# Nanobody replacements against a DsrE family protein

Target, a DsrE family protein from a Chloroflexota bacterium (possibly one domain): MHLVLCLLSGPRSEGAHTVKALATAALEGGHRVSVFLAGDGTGHGETLAPLRQAGARVVGCSADAAVRGWDRPGMPGRGSFVDLGEMAADADHLLVF

Starting nanobody: QVQLQESGGGLVQPGGSLRLSCAASGDTDDVVAMGWYRQAPGHQRELVAVKRSIVRAKYTESVKGRFTISRDNARKMVYLQMNSLKPEDTAVYYCNAKVMPDDPTSDEEYDYWGQGTQVTVSS

Predicted starting complex, target first:
């Protein structure tokens, strides 16, 4: 199973907690997990590092991150909405937060 | 490139215990999971236990409650404590590491394997 989690809400919202919980559970079940960061969600960088270290793909929209000044080391803003399109085409489930 | 070296196998009586160790070396920064698989003669290699960083360890049903996987990230080690060993646990045990390269266009994982260590449980 491939679970895609799109995180639009910023670091001060509760969306990231839900994404972390769902991703962790899916990884435990042996499923593929992709997290796409868009808009304010591109600010989550290092807080999602443990998910990447456990085998989740974490990709952010570089344009959204750059507009917000979040193009720093450790930030996942190395992608675009093209990557989300490819993830969505392969996903069994796509959820937005 | 990850190299894996197992140790700790041997001959043990039913009900006995063994502790397997596996040392990882090379480009270990992108290792996302470590675990143990086993293969008995005439059978396919099967998962025994896997540990991903913050995720609860996963075990095959036949070893739950008897085997415990643990991981020392600082020493790049993974261990398998095997208690209450049974003859059906006899197999070659392989250390496994899963690597996911830091590539935004892919979520592919690559498996690296050790050479295996023999565990034999016989009366």
């Amino acid at each position: 199973m491939h679970l895609v989690l799109c995180l639009l809400s910023g670091p001060r919202s509760e969306g990231a907690h839900t994404v972390k919980a769902l991703a962790t559970a899916a990884l435990e079940g042996g499923h593929r997990v992709s997290v796409f960061l868009a808009g304010d969600g591109t600010g989550h960088g290092e807080t999602l590092a443990p998910l990447r270290q456990a085998g989740a793909r974490v990709v952010g929209c570089s344009a959204d991150a750059a507009v917000r000044g979040w193009d720093r080391p450790g930030m996942p803003g190395r992608g675009s909405f093209v990557d989300l399109g490819e993830m969505a085409a392969d996903a069994d489930h796509l959820l937005v937060f | 490139q990850v190299q894996l070296q197992e140790s700790g196998g041997g001959l043990v009586q039913p009900g006995g215990s063994l502790r397997l160790s596996c040392a990882a070396s090379g480009d270990t920064d992108d290792v996302v999971a470590m675990g143990w698989y086993r293969q008995a003669p005439g059978h396919q290699r099967e998962l025994v236990a896997v540990k991903r960083s913050i995720v609860r360890a996963k075990y095959t049903e036949s070893v739950k409650g008897r085997f415990t996987i643990s991981r020392d990230n600082a020493r790049k080690m993974v261990y398998l404590q095997m208690n209450s060993l049974k003859p059906e646990d006899t197999a070659v045990y392989y250390c496994n590491a899963k690597v996911m390269p830091d590539d935004p266009t892919s979520d592919e994982e690559y498996d690296y394997w050790g050479q295996g260590t023999q565990v034999t449980v016989s009366s």

The site spans two target helices, one carrying L27 and E28, the other P50, Q53 and A54, and continues past G55 to strand residues R32, R57 and V59. The nanobody's CDR2 covers the helices, CDR1 sits by target G55, and CDR3 reaches the strands.

All structures and binding outcomes here are computed predictions, not experimental measurements. Numbering is sequential along each chain and follows no antibody scheme. Residues belong to the nanobody unless marked as the target's. Each step modifies the baseline, the best design so far.

## Step 1: D30E/P104H/S106G

In CDR3, P104 rests on target V59 and R78, and S106 grazes target R57. D30 has no stable contact. The variant scores below the baseline. H104 and the G106 backbone hydrogen-bond to target D83 and R57 respectively, but losses elsewhere, including D102's salt bridge to target R78, may outweigh this.

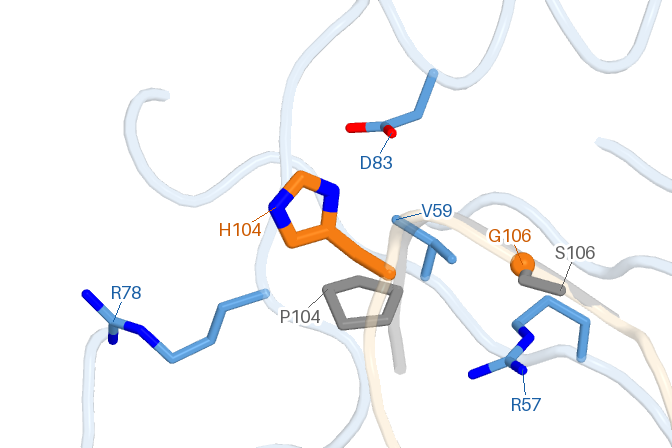
P104H/S106G near target R57, V59 and D83, with old side chains gray, new ones orange and target residues blue. Here and below, any dashes link polar atoms that lie close in one sampled model; only those that persist from model to model count as bonds in the text.

## Step 2: V32T/V55I/D102S

V32 lies against target Q53, A54 and G55, V55 against target L27 and E28, and D102 pairs with target R78. The result scores below the baseline and has no reliable pose, so contacts cannot explain it.

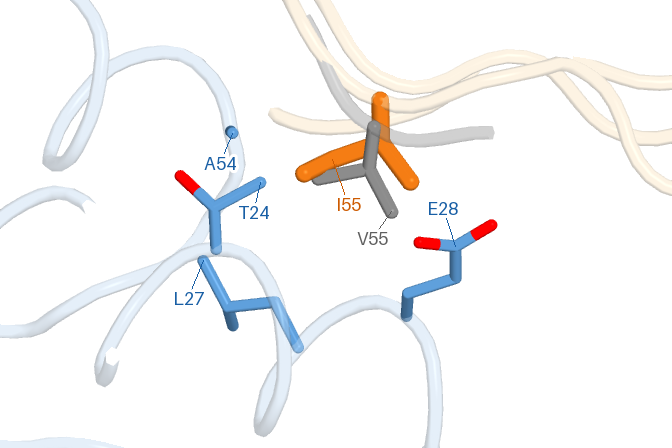
V55I beside target T24, L27, E28 and A54.

## Step 3: S53N/I54N/K58R/S106T

In CDR2, S53 touches target A54, I54 touches target P50, and K58 brushes target E28 and G29. S106 grazes target R57. This set scores above the baseline and is carried forward.

N53, N54 and R58 hydrogen-bond to the target backbone at Q53, P50 and E28 respectively, and N54 also bonds to target Q53. T106 stays marginal, and D102 loses its salt bridge. Backbone groups near helix ends often lack partners, which may explain why these polar side chains suit the site, though none is tested alone.

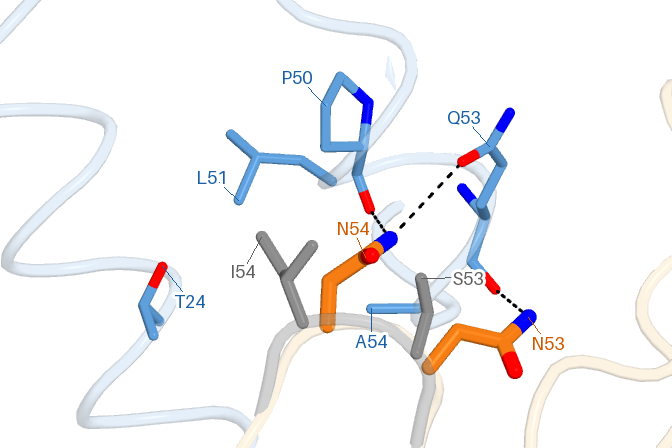
S53N/I54N beside target P50, Q53 and A54.

## Step 4: R56Y/D102E/D107Y

R56 and D107 form salt bridges with target E28 and R32 respectively, while D102 skims target R52. The variant scores far below the baseline. It cannot be placed confidently, but removing both charge pairs is a plausible cause.

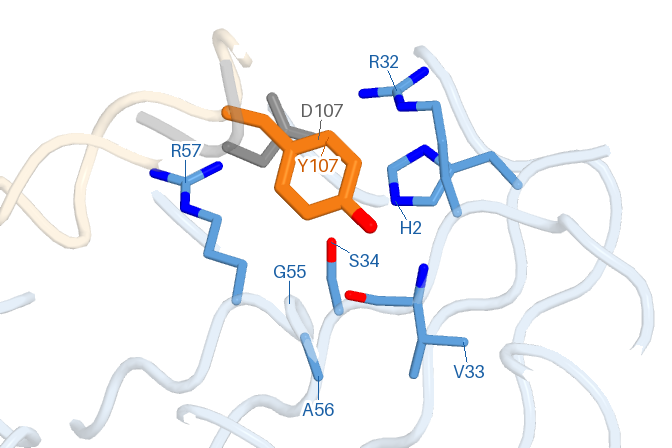
D107Y overlaid on the baseline pose near target R32 and R57.

## Step 5: V55I/D102V/P104G

V55 contacts target L27 and E28, D102 skims target R52, and P104's backbone bonds to target R57. Scoring above the baseline, this design takes its place.

The larger I55 additionally reaches target T24 and A54. G104 keeps the backbone bond, and V102 makes little contact. D103 gains a backbone bond to target G77, and D107 bonds to target H2, though near the like-charged target D90. Fuller packing and a more flexible CDR3 may both help. V55I also appears in step 2, so it does not guarantee a gain.

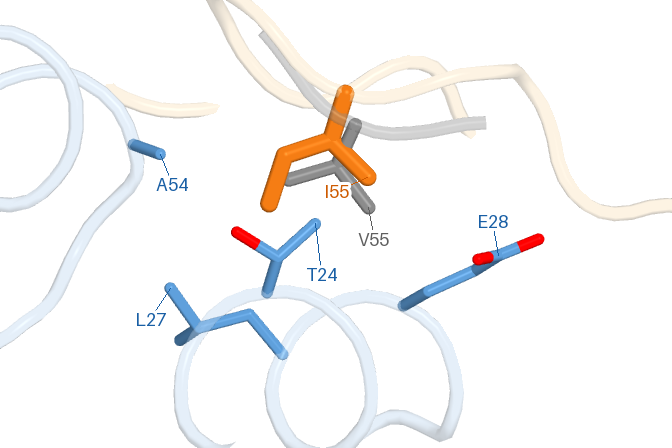
V55I among target T24, L27, E28 and A54.

## Step 6: N54I/M100W/T105S

N54 bonds to target P50 and Q53, M100 lies along target G55, A56 and R57, and T105 grazes target R57. The combination scores far below the baseline, without a dependable pose. Isoleucine cannot make asparagine's side-chain bonds, and tryptophan may be too bulky.

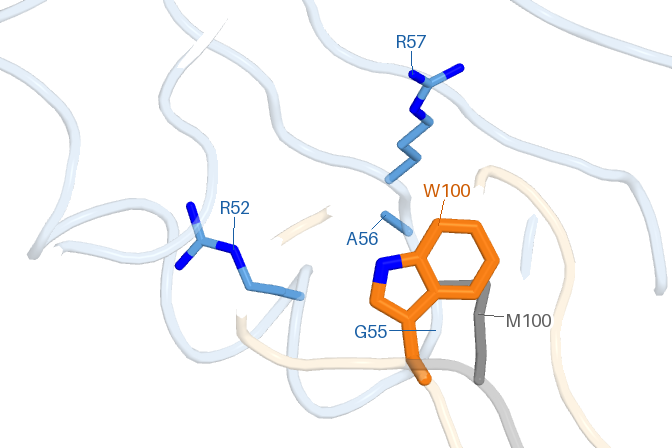
M100W beside target G55, A56 and R57.

## Step 7: V32Y/M100Q/G104W/D107L

V32 and M100 flank target G55, G104 bonds to target R57, and D107 engages target H2 and R32. These replacements score far below the baseline. L107 only packs against target R57, Y32 loses target Q53, and Q100 moves to target R52. W104 keeps its backbone bond, but D103's disappears. The lost polar contacts probably contribute.

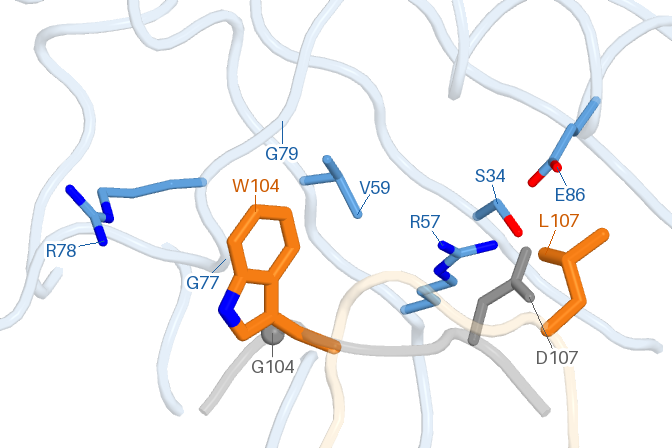
G104W/D107L near target R57 and G77, with the old binder overlaid on the new pose.

## Step 8: V32Y/D103H/T105R/T106D

V32 covers target Q53 to G55, D103 bonds to target G77, and both threonines brush target R57. The design scores below the baseline. Y32 again loses target Q53, and none of the new CDR3 residues holds a contact. Bonds from R58 to target E28 and D107 to target H2 also go, suggesting a generally looser fit.

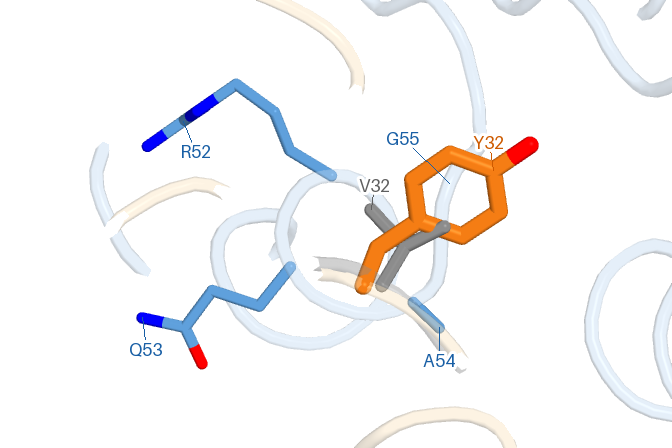
V32Y beside target Q53, A54 and G55.

## Step 9: R52F/R58W/D103T/G104F

R52 bonds to the target backbone at L27 and A54, as R58 does at target E28. The D103 and G104 backbones bond to target G77 and R57. This variant scores far below the baseline, and its placement is uncertain. Aromatic rings probably cannot reproduce the arginines' hydrogen bonding.

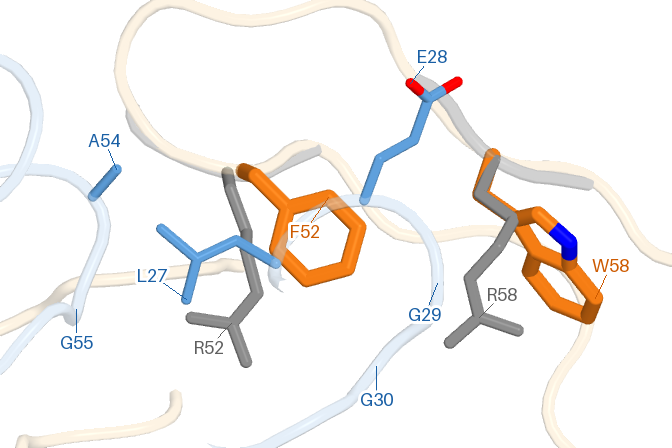
R52F/R58W overlaid on the baseline pose near target L27, E28 and A54.

## Step 10: R52K/T106A/D107N

R52 links target L27 and A54, T106 grazes target R57, and D107 pairs with target R32. Together the changes score below the baseline. K52 bonds only to target L27, and N107 trades the salt bridge for a hydrogen bond. A106 meets target M87, but D103 and G104 lose their backbone bonds. Arginine's branched tip and aspartate's charge may both matter.

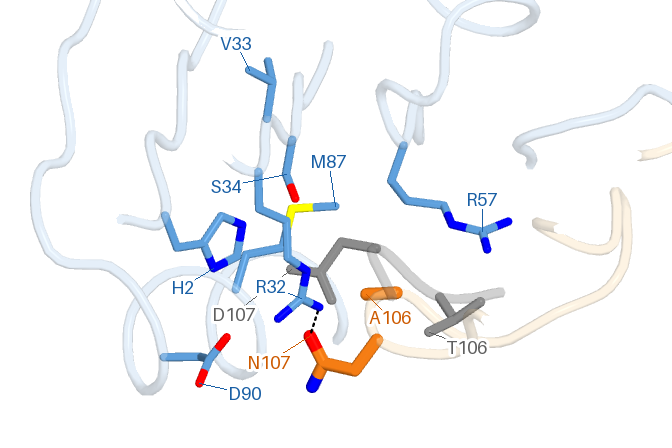
T106A/D107N near target H2, R32 and M87.

## Step 11: N54L/R58Q/G104I/T105K

N54, R58 and G104 bond to target P50, E28 and R57 respectively, while T105 is peripheral. The outcome is a score far below the baseline. The pose shifts, and K105 gains a salt bridge to target D83. However, L54 only packs, Q58 disengages, I104 loses its bond, and V32 leaves target A54 and G55. The new charge pair apparently cannot compensate.

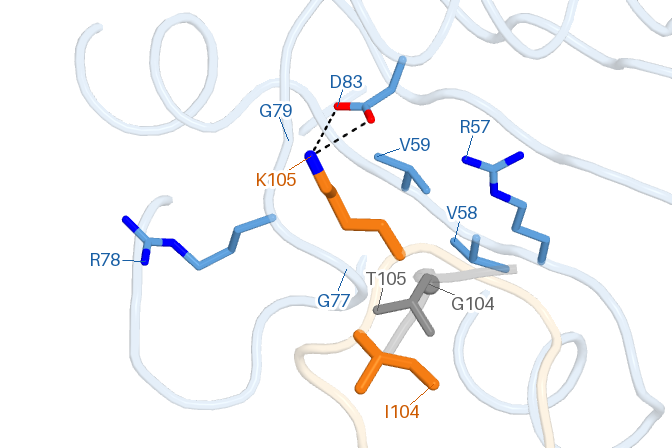
G104I/T105K near target R57, V59 and D83.

## Step 12: N54I/A57T/D103I/G104T

N54 bonds to target P50 and Q53, A57 brushes target E28, and D103 and G104 hold target G77 and R57. The set scores far below the baseline. No trustworthy pose emerges, though losing N54's bonds and constraining CDR3 could both hurt.

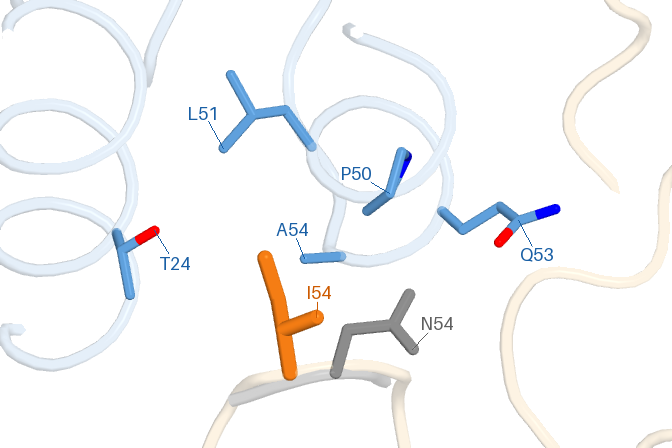
N54I beside target P50 and Q53.

## Step 13: R52H/V102T/T105S/T106M

R52 spans target L27 and A54, whereas the three CDR3 residues hardly reach the target. This design scores below the baseline. H52 bonds only to target A54, probably being too short to span both helices. M106 meets target D83 and E86, and P101 bonds to target R57, but the D103 and G104 backbone bonds vanish.

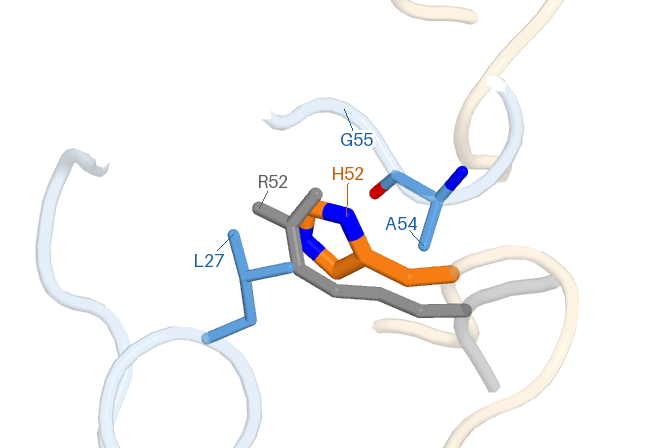
R52H beside target L27, A54 and G55.

## Step 14: R52Y/A57G/D103E/E108D

R52 bonds to both helices and D103 to target G77. A57 skims target E28, and E108 has no lasting contact. The variant scores far below the baseline, with its pose unresolved. Losing R52's two-point attachment is a possible reason.

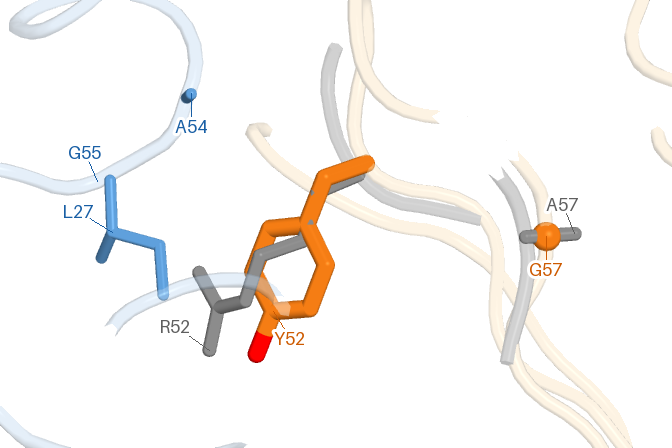
R52Y/A57G overlaid on the baseline pose near target L27 and A54.

## Step 15: I55H/R58I/M100Y/D103N

I55 nestles between the helices, M100 lies along target G55 to R57, and R58 and D103 bond to target E28 and G77. The result scores far below the baseline and cannot be positioned reliably. Rigid rings may fit poorly where aliphatic side chains sit.

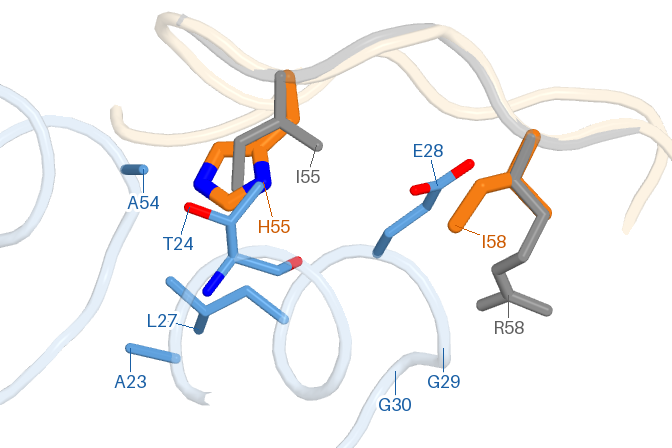
I55H/R58I overlaid on the baseline pose near target L27, E28 and G29.

## Step 16: V32H/I55H/M100W

V32, I55 and M100 provide nonpolar packing around target A54 and G55. Their replacements score far below the baseline. There is no credible pose to inspect, but three rings could crowd this surface.

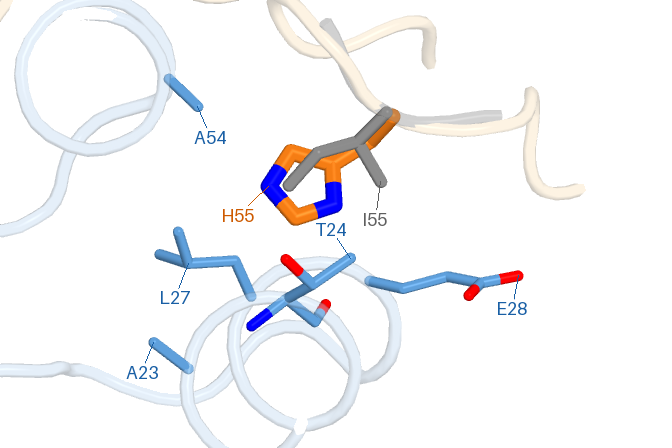
I55H overlaid on the baseline pose near target T24, L27 and A54.

## Step 17: N53Y/R58K/M100Y/G104Y

N53 and R58 bond to target Q53 and E28, while M100 and G104 both meet target R57. This combination scores far below the baseline. Its binding mode is unclear, although the bulk of three tyrosines is a reasonable suspect.

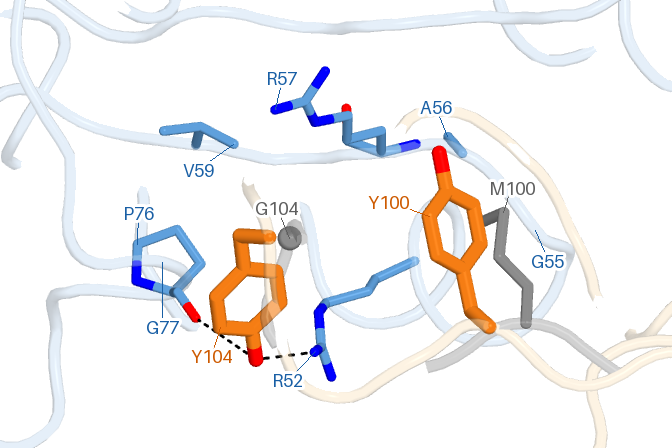
M100Y/G104Y near target G55, R57 and G77.

## Step 18: V32I/N53K/R58Y/D107Y

V32 and N53 contact target Q53, R58 bonds to target E28, and D107 pairs with target R32. The design scores far below the baseline and lacks a convincing pose. Disrupting polar contacts in both CDR2 and CDR3 may be responsible.

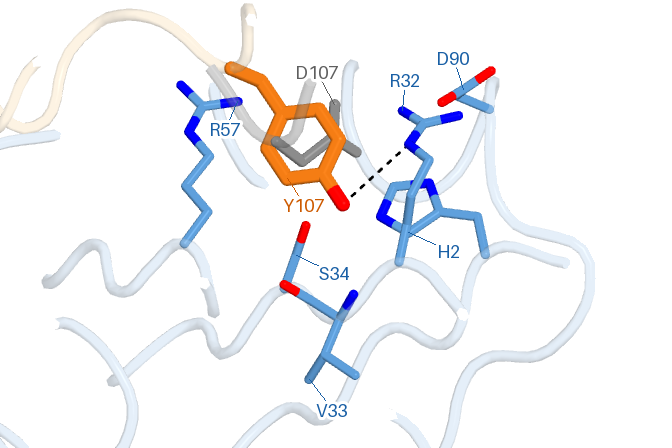
D107Y near target H2, R32 and D90.

## Step 19: R56G/R58T/T106S

R56 forms a salt bridge with target E28, R58 bonds to that residue's backbone, and T106 grazes target R57. The variant scores below the baseline. G56 and T58 both hydrogen-bond to target E28, but the charge pair is gone. That loss may explain the drop, along with lost contacts to target A54, G77 and H2.

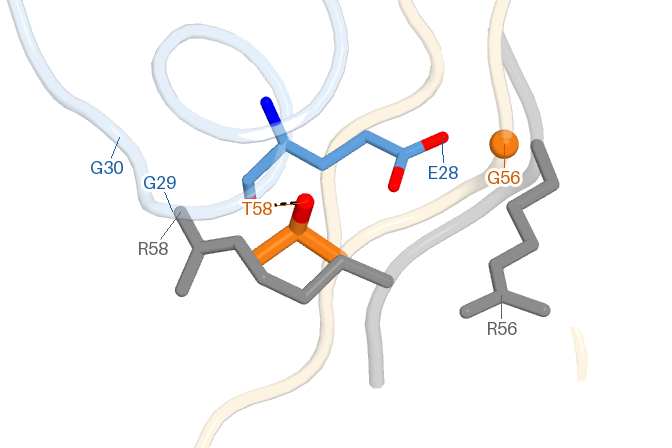
R56G/R58T beside target E28, G29 and G30.

## S53N/I54N/V55I/K58R/D102V/P104G/S106T

The best design combines steps 3 and 5 and scores far above the starting nanobody. Its predicted interface is moderately confident.

Final sequence: QVQLQESGGGLVQPGGSLRLSCAASGDTDDVVAMGWYRQAPGHQRELVAVKRNNIRARYTESVKGRFTISRDNARKMVYLQMNSLKPEDTAVYYCNAKVMPVDGTTDEEYDYWGQGTQVTVSS

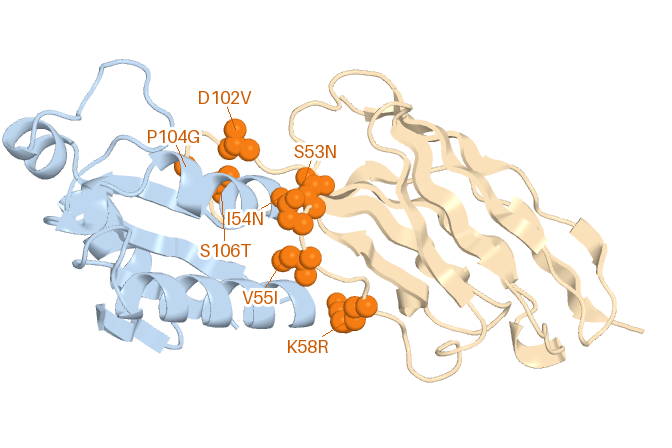
The final complex, with the target pale blue, the binder pale orange and side chains that differ from the start as orange spheres.

## What the target wants

The predictions favor a CDR2 that hydrogen-bonds to the target backbone, through arginine at 52 and 58 and asparagine at 53 and 54. They also favor aliphatic packing from V32, I55 and M100, and two salt bridges, R56 with target E28 and D107 with target R32. In CDR3, the preferred shape lets the backbones of D103 and a small G104 reach target G77 and R57.

Designs fare worse in the predictions when they put aromatic rings at these positions, replace R52, make position 54 hydrophobic or remove either salt bridge. New contacts near target D83 do not rescue them. Every step changes several residues, so these single-position preferences remain inferences.